Reading a nanobody's interface with FliT, change by change

The target is FliT, a flagellar protein from the Bacillaceae; the sequence used here may be one domain of it. The site consists of a helix, the proline-rich loop that follows it, and the neighbouring helical surface.

Target sequence: MNRLLPIYQLTESMKLLLLQDITLNNREEIIRLFHEKMEERGKLLEAMVPPYTEEEDELGRIVVQMNQEIEKKMNRLFMDLKNEMKQVQQQKKSTTSYSNPYKNVQGLDGMFLDQKK

Starting nanobody: QVQLQESGGGSVQAGGSLKLSCAASGRTSSIYIMGWFRQAPGQDREFVATINRRGYTNYADSVKGRFTISRDNAKNTGYLQMNSLKPEDTAVYYCAAETNQLGFREDAYDYWGQGTQVTVSS

This is the structural model for those sequences.
Amino acid sequence: MNRLLPIYQLTESMKLLLLQDITLNNREEIIRLFHEKMEERGKLLEAMVPPYTEEEDELGRIVVQMNQEIEKKMNRLFMDLKNEMKQVQQQKKSTTSYSNPYKNVQGLDGMFLDQKK
Amino acid sequence: QVQLQESGGGSVQAGGSLKLSCAASGRTSSIYIMGWFRQAPGQDREFVATINRRGYTNYADSVKGRFTISRDNAKNTGYLQMNSLKPEDTAVYYCAAETNQLGFREDAYDYWGQGTQVTVSS
């Protein structure tokens, strides 16, 4: 039995998640699924202890190579997220007195309610 | 740089018990895997037991059920409890440490102790 096979399968599925066309619509779901797979793989990795068979060493080297590709993709994804949050903050700074989303609803309700006022 | 120092070796009659210790010093936070190996005169060094940082273990078939490896990460010390000792267990016992998390490298175990003699007489 190759102890690395479940780890390889999880690592491959993590790579496939990141090969999708990542858009604003699916990005949060992709990151959530990736984190779940990373935690599952982490539990399998906790049980790994040498010595390993030749077959396990071969598969493990492939897992390490795939993980390097995954790390590059995730770093790029997080860098894109960081830049988008920075742009949102810049847009907020250019808007004077940016109101609470509920203020528009509250303001309209207050206008058409009785004038106790 | 990690230094390893074994202790607890000695002579015992067959059926007896010994507990070996391996004290680590230096950059001990980098130690992921601790292992015990042994070498009898005229023989190659052989694997005895390993333990990773999370406490998962592996044993040679010849010692399974008789030997127990453990570690105390706070004290940076590994242990080998040897029960039901046989004359065939007579050897110099070495502690080893691996700093790579998975240890897939061909030349695993970056650091080795000086060894401690265990002698089991019939």

All structures and outcomes here are computed, and none has been checked by experiment. Numbering runs sequentially along each chain, with no antibody scheme, and every change is in the binder.

At the start, the binder's CDR2 loop lies along target Glu46 to Pro51, while its Ile33 and Phe47 rest on target Pro50 and Pro51, respectively. From CDR3, Leu102 and Phe104 reach the helical surface. Each candidate is built on the working design, the best so far, and compared with it.

The first candidate makes Thr50→Phe, Asn52→Tyr, Arg54→Asn and Tyr56→Phe. Thr50 hydrogen-bonds to the target backbone at Pro50, and Asn52 at Glu46 and Met48. Arg54 forms a salt bridge with target Glu46, and Tyr56 lies against target Glu46 and Ala47. Bearing these substitutions, the binder is predicted to bind less strongly, and no reliable pose emerges. Rings probably fit poorly where short polar side chains meet backbone.

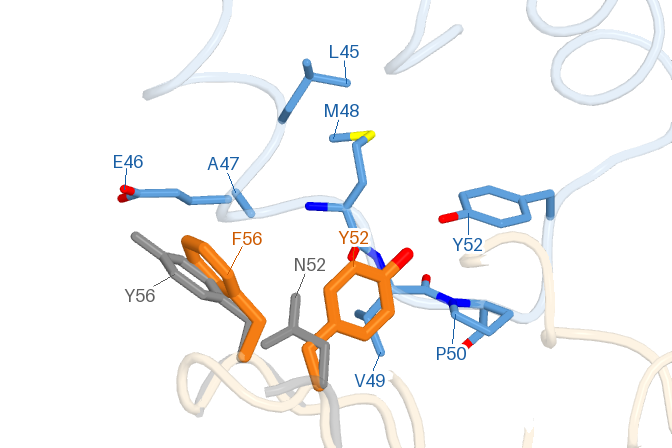
Tyr56→Phe and Asn52→Tyr on the earlier pose near target Glu46 to Pro50, with old side chains gray, new ones orange and target residues blue. Dashes in these pictures mark polar contacts in a single prediction; only those that persist from model to model count as bonds in the text.

Next come Thr50→Leu, Ile51→Met and Asn52→Trp, replacing the same two hydrogen-bonding residues and an isoleucine that grazes target Val49. Predicted affinity goes down, and the binder's placement is uncertain. Leucine has no hydroxyl to offer, and tryptophan may be too bulky for asparagine's place.

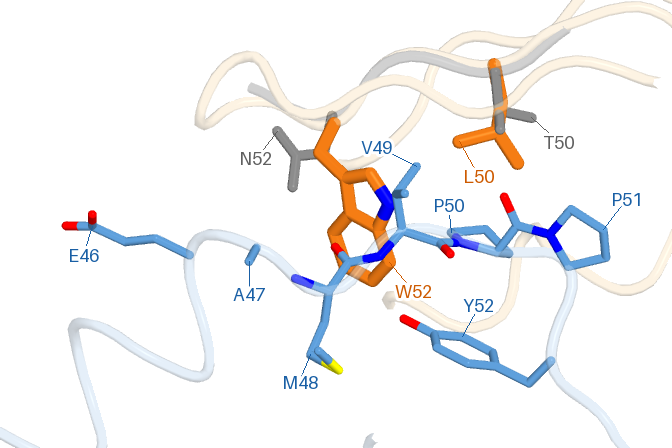
Asn52→Trp and Thr50→Leu on the earlier pose, beside target Glu46 to Tyr52.

Another candidate pairs Tyr56→Gly with Leu102→Asn. Tyr56 covers target Glu46 and Ala47, while Leu102 nestles against target Leu45 and Met48 and makes a backbone hydrogen bond to target Tyr52. The pair is predicted to be unfavorable for binding, with no dependable pose. A polar amide is plausibly a poor partner for leucine and methionine.

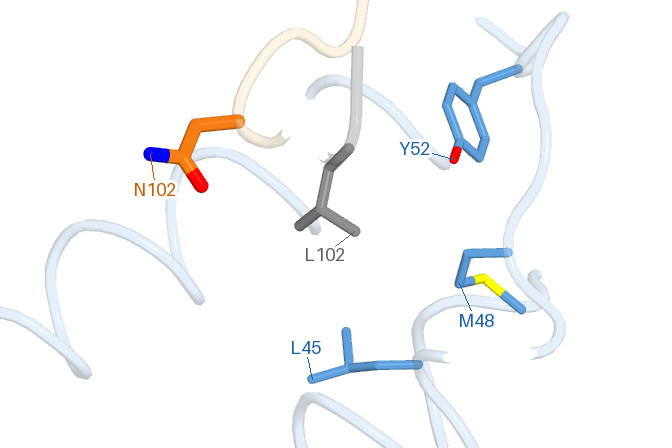
Leu102→Asn on the earlier pose, with target Leu45, Met48 and Tyr52.

Tyr56→Gly now appears with Glu106→Arg, at a position with no steady target contact. With these substitutions, the binder is predicted to bind far more strongly, and this becomes the working design. The pose shifts: Arg106 lies against target Tyr52 and Asp57, Gly56 skims target Val49, and binder Tyr32 gains contact with target Leu45 and Glu46, including a hydrogen bond to the Leu45 backbone. Swapping negative charge for positive near an aspartate may help, though neither change is tested alone. Evidently glycine at 56 can be accommodated, which casts suspicion on Asn102 in the previous candidate.

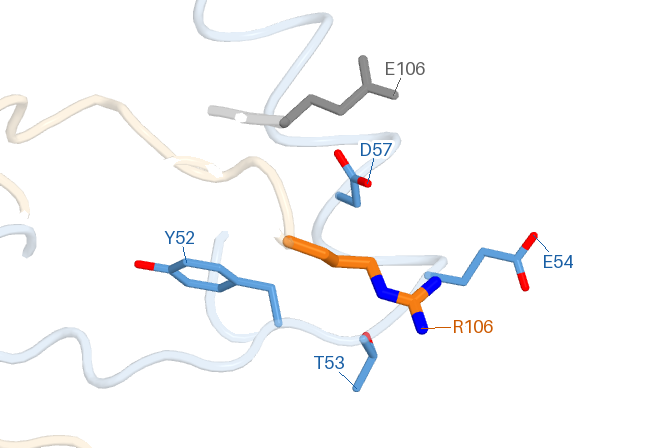
Glu106→Arg, with the binders superimposed, near target Tyr52, Glu54 and Asp57.

The next changes are Thr57→Ala, Leu102→Phe and Gly103→Ala. Leu102 now sits against target Leu45 and Asn67, while Thr57 and Gly103 only brush target Val49 and Tyr52, respectively. Predicted affinity rises, and all three are carried forward. Phe102 keeps the leucine's partners and adds target Arg41 and Val63, although binder Phe104 loses Val63. Binder Asn58 gains packing with target Val49, and both alanines remain marginal. The ring's wider reach may contribute.

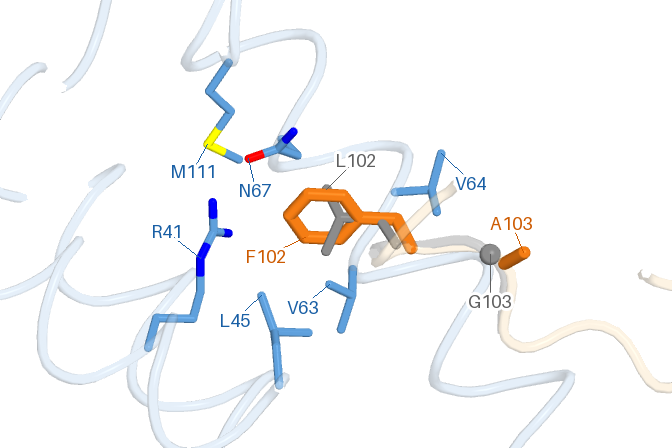
Leu102→Phe and Gly103→Ala, with target Arg41, Leu45, Val63 and Asn67.

Asn58→Tyr, Gln101→Leu and Arg106→Thr follow. Asn58 hydrogen-bonds to the target backbone at Val49 and Pro50, Gln101 leans on target Leu45, and Arg106 contacts target Tyr52 and Asp57. The set is predicted to be strongly unfavorable for binding. No trustworthy pose is found, so the cause is open; crowding by tyrosine and loss of the positive charge are both possible.

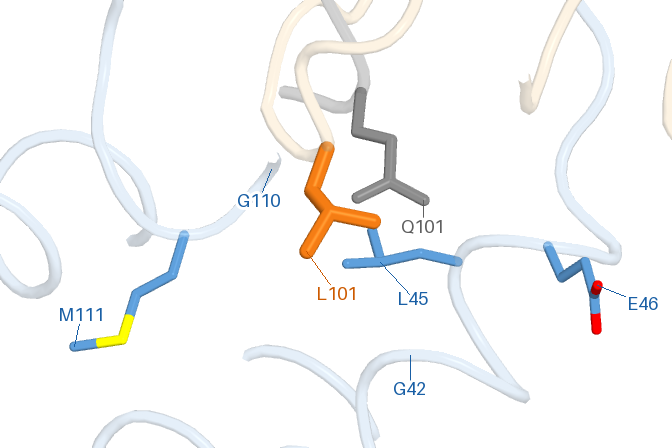
Gln101→Leu, near target Gly42, Leu45 and Glu46.

The seventh candidate makes Asn52→Met, Ala103→Leu, Arg106→Asn and Tyr109→Trp. Asn52 and Arg106 have the contacts already described, while Ala103 and Tyr109 lightly touch target Tyr52 and Pro50, respectively. So changed, the binder is expected to bind far less strongly. Met52 packs along the target loop without hydrogen-bonding, Asn106 bonds to the backbone of target Tyr52, and Trp109 meets target Pro50. Binder Arg53 loses its salt bridge to target Glu46, and binder Arg105 comes near the like-charged target Arg61. The added contacts apparently cannot repay these polar costs.

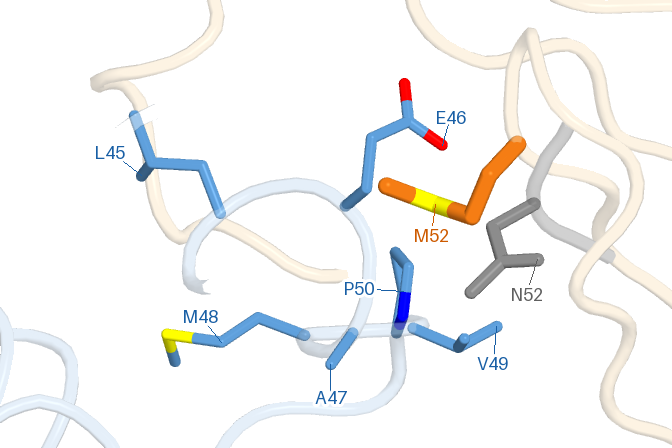
Asn52→Met, beside target Glu46, Met48 and Val49.

Then come Asn58→Ala, Glu98→Ile, Phe102→Leu and Arg105→Gly. Asn58 bonds to the target loop, Glu98 has no steady partner, Phe102 spans target Arg41, Leu45, Val63 and Asn67, and Arg105 grazes target Tyr52 and Asp57. Predicted affinity goes up, making this the working design. The backbone of Gly105 hydrogen-bonds to target Asp57, and binder Phe104 gains target Asp57 and Val64 while leaving Leu45. Ala58 gives up the hydrogen bonds, Ile98 brushes target Pro50, and Leu102 keeps target Leu45 and Asn67. Glycine may let CDR3 settle closer, outweighing the lost contacts.

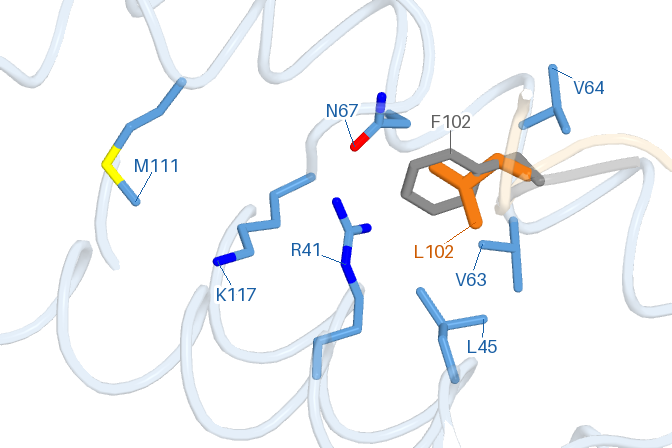
Phe102→Leu, with target Arg41, Leu45, Val63 and Asn67.

The following candidate combines Arg27→Lys and Phe104→Lys. Arg27 is at the fringe, near target Lys116, whereas Phe104 sits among target Leu4, Tyr52, Asp57, Gly60 and Val64. The combination is predicted to be very unfavorable, and the pose is unresolved. The likelier cause is putting a charge into Phe104's largely nonpolar pocket.

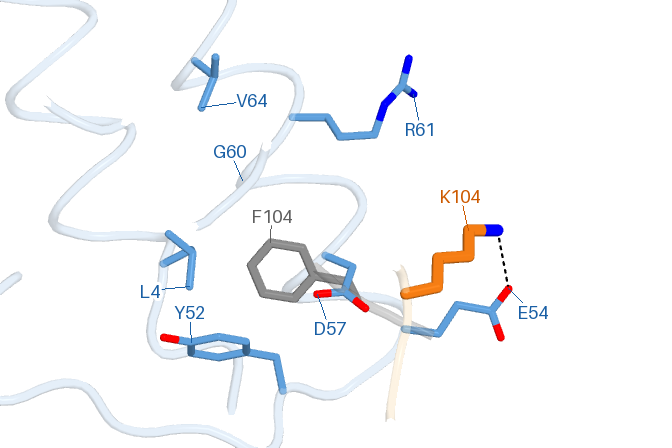
Phe104→Lys, among target Leu4, Tyr52, Asp57, Gly60 and Val64.

Tyr32→Arg and Ile98→Leu are tried next. Tyr32 rests on target Leu45 and bonds to its backbone, and Ile98 just reaches target Pro50. Bearing both, the binder is predicted to bind much less strongly. Arg32 keeps the hydrogen bond but not the packing, and Leu98 has no steady contact. Binder Gln101 also loses a hydrogen bond to target Glu46, and binder Phe104 leaves target Asp57, despite some new packing from CDR2. The tyrosine ring may help seat the neighbouring loops.

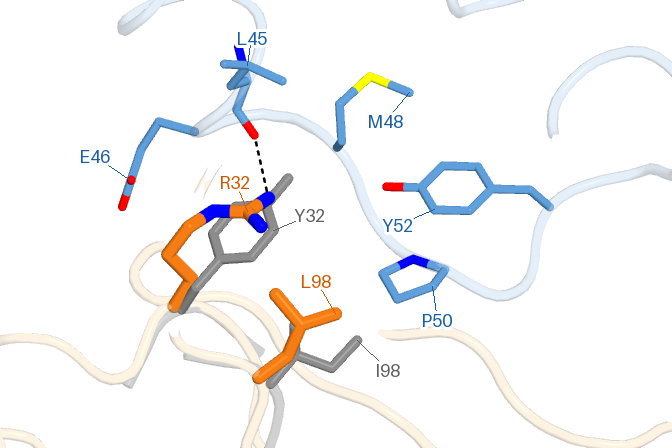
Tyr32→Arg and Ile98→Leu, near target Leu45, Glu46 and Pro50.

The eleventh candidate carries Asn52→Ser, Arg54→Lys, Ala58→Asn and Gly105→Phe. Asn52 and Gly105 supply their hydrogen bonds, Arg54 lies against target Glu46, and Ala58 skims target Val49 to Pro51. Computed affinity falls sharply, with no credible pose. Serine may be too short to reach the target backbone, and phenylalanine may obstruct the approach to target Asp57.

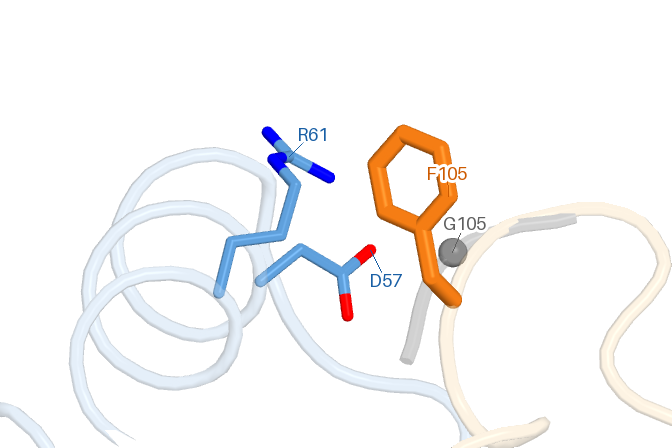
Gly105→Phe on the earlier pose, with target Asp57 and Arg61.

Ile33→Leu and Arg53→Gly alter a contact with target Pro50 and a salt bridge with target Glu46, respectively. Together they are predicted to be highly unfavorable. Leu33 still meets the proline, but Gly53 has no steady contact. Binder Arg54 picks up a salt bridge to target Glu46, yet the hydrogen bonds from binder Thr50 and Gln101 disappear. This suggests that a neighbouring charge cannot simply stand in for Arg53.

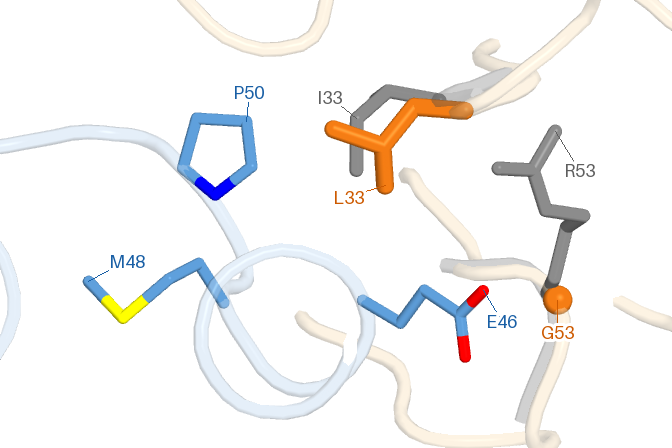
Ile33→Leu and Arg53→Gly, with target Glu46, Met48 and Pro50.

Next are Arg27→Phe, Asn100→Ser and Phe104→Leu. Arg27 grazes target Lys116, Asn100 rests on target Gln115, and Phe104 fills its pocket. With these in place, the binder is expected to bind far more weakly. Phe27 and Ser100 make no steady contact, Leu104 retains only target Gly60, and binder Gly105 loses its bond to target Asp57. Being hydrophobic seems insufficient at 104 without the ring's size and shape.

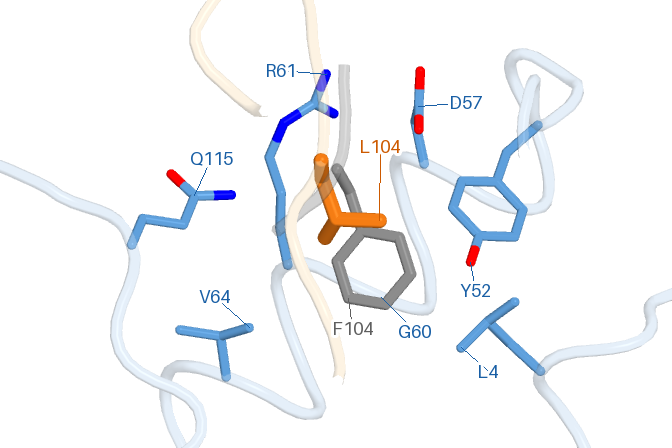
Phe104→Leu, among target Leu4, Tyr52, Gly60 and Val64.

Another candidate makes Thr50→Asn, Asn52→Lys, Arg53→Lys and Tyr109→Arg. The first three residues form polar contacts along target Glu46 to Pro50, and Tyr109 brushes that proline. Predicted affinity drops steeply, and no pose is well supported. The replacements are all polar, but probably lack the geometry that the target backbone requires.

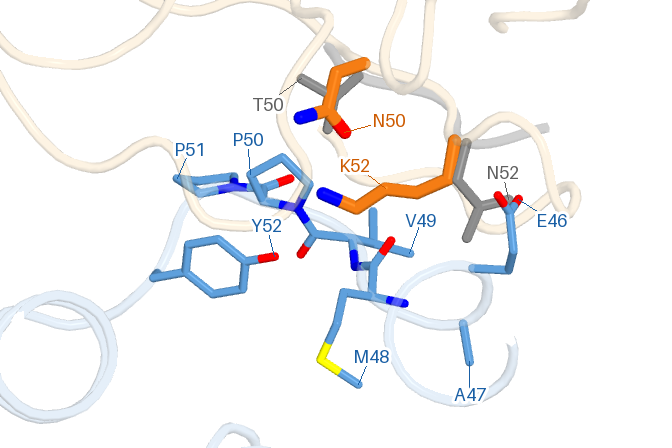
Asn52→Lys and Thr50→Asn on the earlier pose, beside target Glu46 to Tyr52.

Ala57→Leu, Asn100→Thr, Leu102→Val and Phe104→Tyr come next. Ala57 grazes target Val49, Asn100 meets target Gln115, Leu102 contacts target Leu45 and Asn67, and Phe104 occupies its pocket. These changes are predicted to be strongly unfavorable, leaving the placement uncertain. Valine may fall short of the helices, and tyrosine's hydroxyl may be awkward to bury.

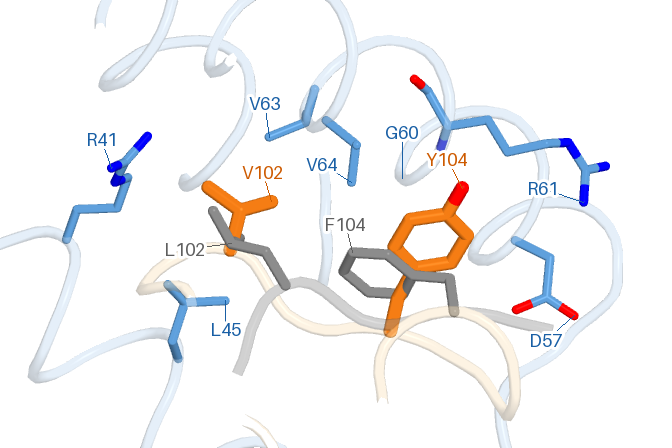
Phe104→Tyr and Leu102→Val, with target Leu45, Asp57, Gly60 and Val64.

The sixteenth candidate carries Arg54→Lys, Ala58→Pro, Thr99→Glu and Tyr109→Arg. Arg54 lies against target Glu46, while the others only lightly touch the target's proline-rich loop or Gln115. Bearing these, the binder is predicted to bind far less strongly, without a convincing pose. The old contacts explain little, though proline could distort the binder's backbone.

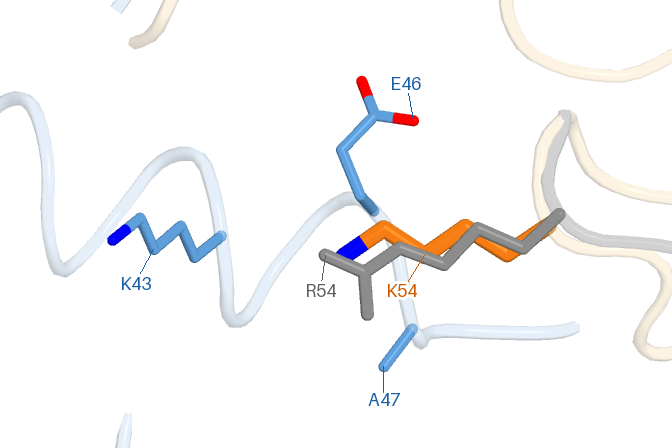
Arg54→Lys on the earlier pose, near target Lys43, Glu46 and Ala47.

The best design overall is the eighth candidate, predicted to bind far better than the start and with a confidently modelled interface. It carries Tyr56→Gly, Thr57→Ala, Asn58→Ala, Glu98→Ile, Gly103→Ala, Arg105→Gly and Glu106→Arg.

Final sequence: QVQLQESGGGSVQAGGSLKLSCAASGRTSSIYIMGWFRQAPGQDREFVATINRRGGAAYADSVKGRFTISRDNAKNTGYLQMNSLKPEDTAVYYCAAITNQLAFGRDAYDYWGQGTQVTVSS

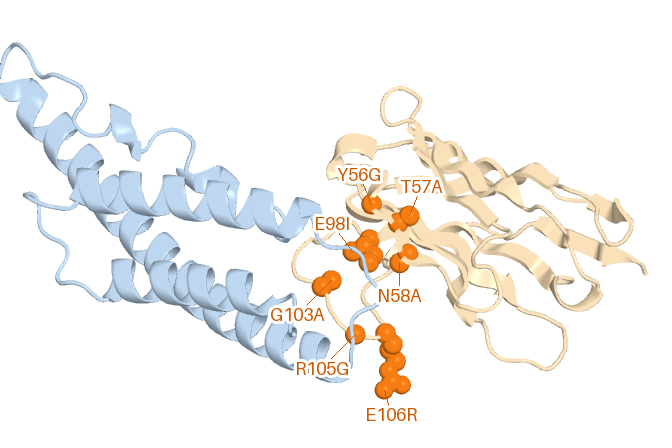
The final complex, with the target pale blue, the binder pale orange and side chains that differ from the start as orange spheres.

Because changes always came in groups, preferences at single positions are inferences. Against the target's helices, the predictions favor phenylalanine at binder 104, in the pocket lined by target Leu4, Tyr52, Gly60 and Val64, and leucine or phenylalanine at binder 102, against target Leu45. They also favor binder Gly105 next to target Asp57. Binder Arg106 is present in every improved candidate, though it is not among the final design's main contacts.

Along the target loop, the predictions favor binder Thr50 and Asn52 for backbone hydrogen bonds, with small residues at binder 56 to 58. Target Glu46 is best served by binder Arg53, Arg54 and Gln101, target Leu45 by binder Tyr32, and the two prolines by binder Ile33 and Phe47. The predictions argue against bulky or differently shaped replacements at binder 50 and 52, short or polar ones at 102, removing the Arg53 salt bridge, and putting lysine, leucine or even tyrosine in place of Phe104.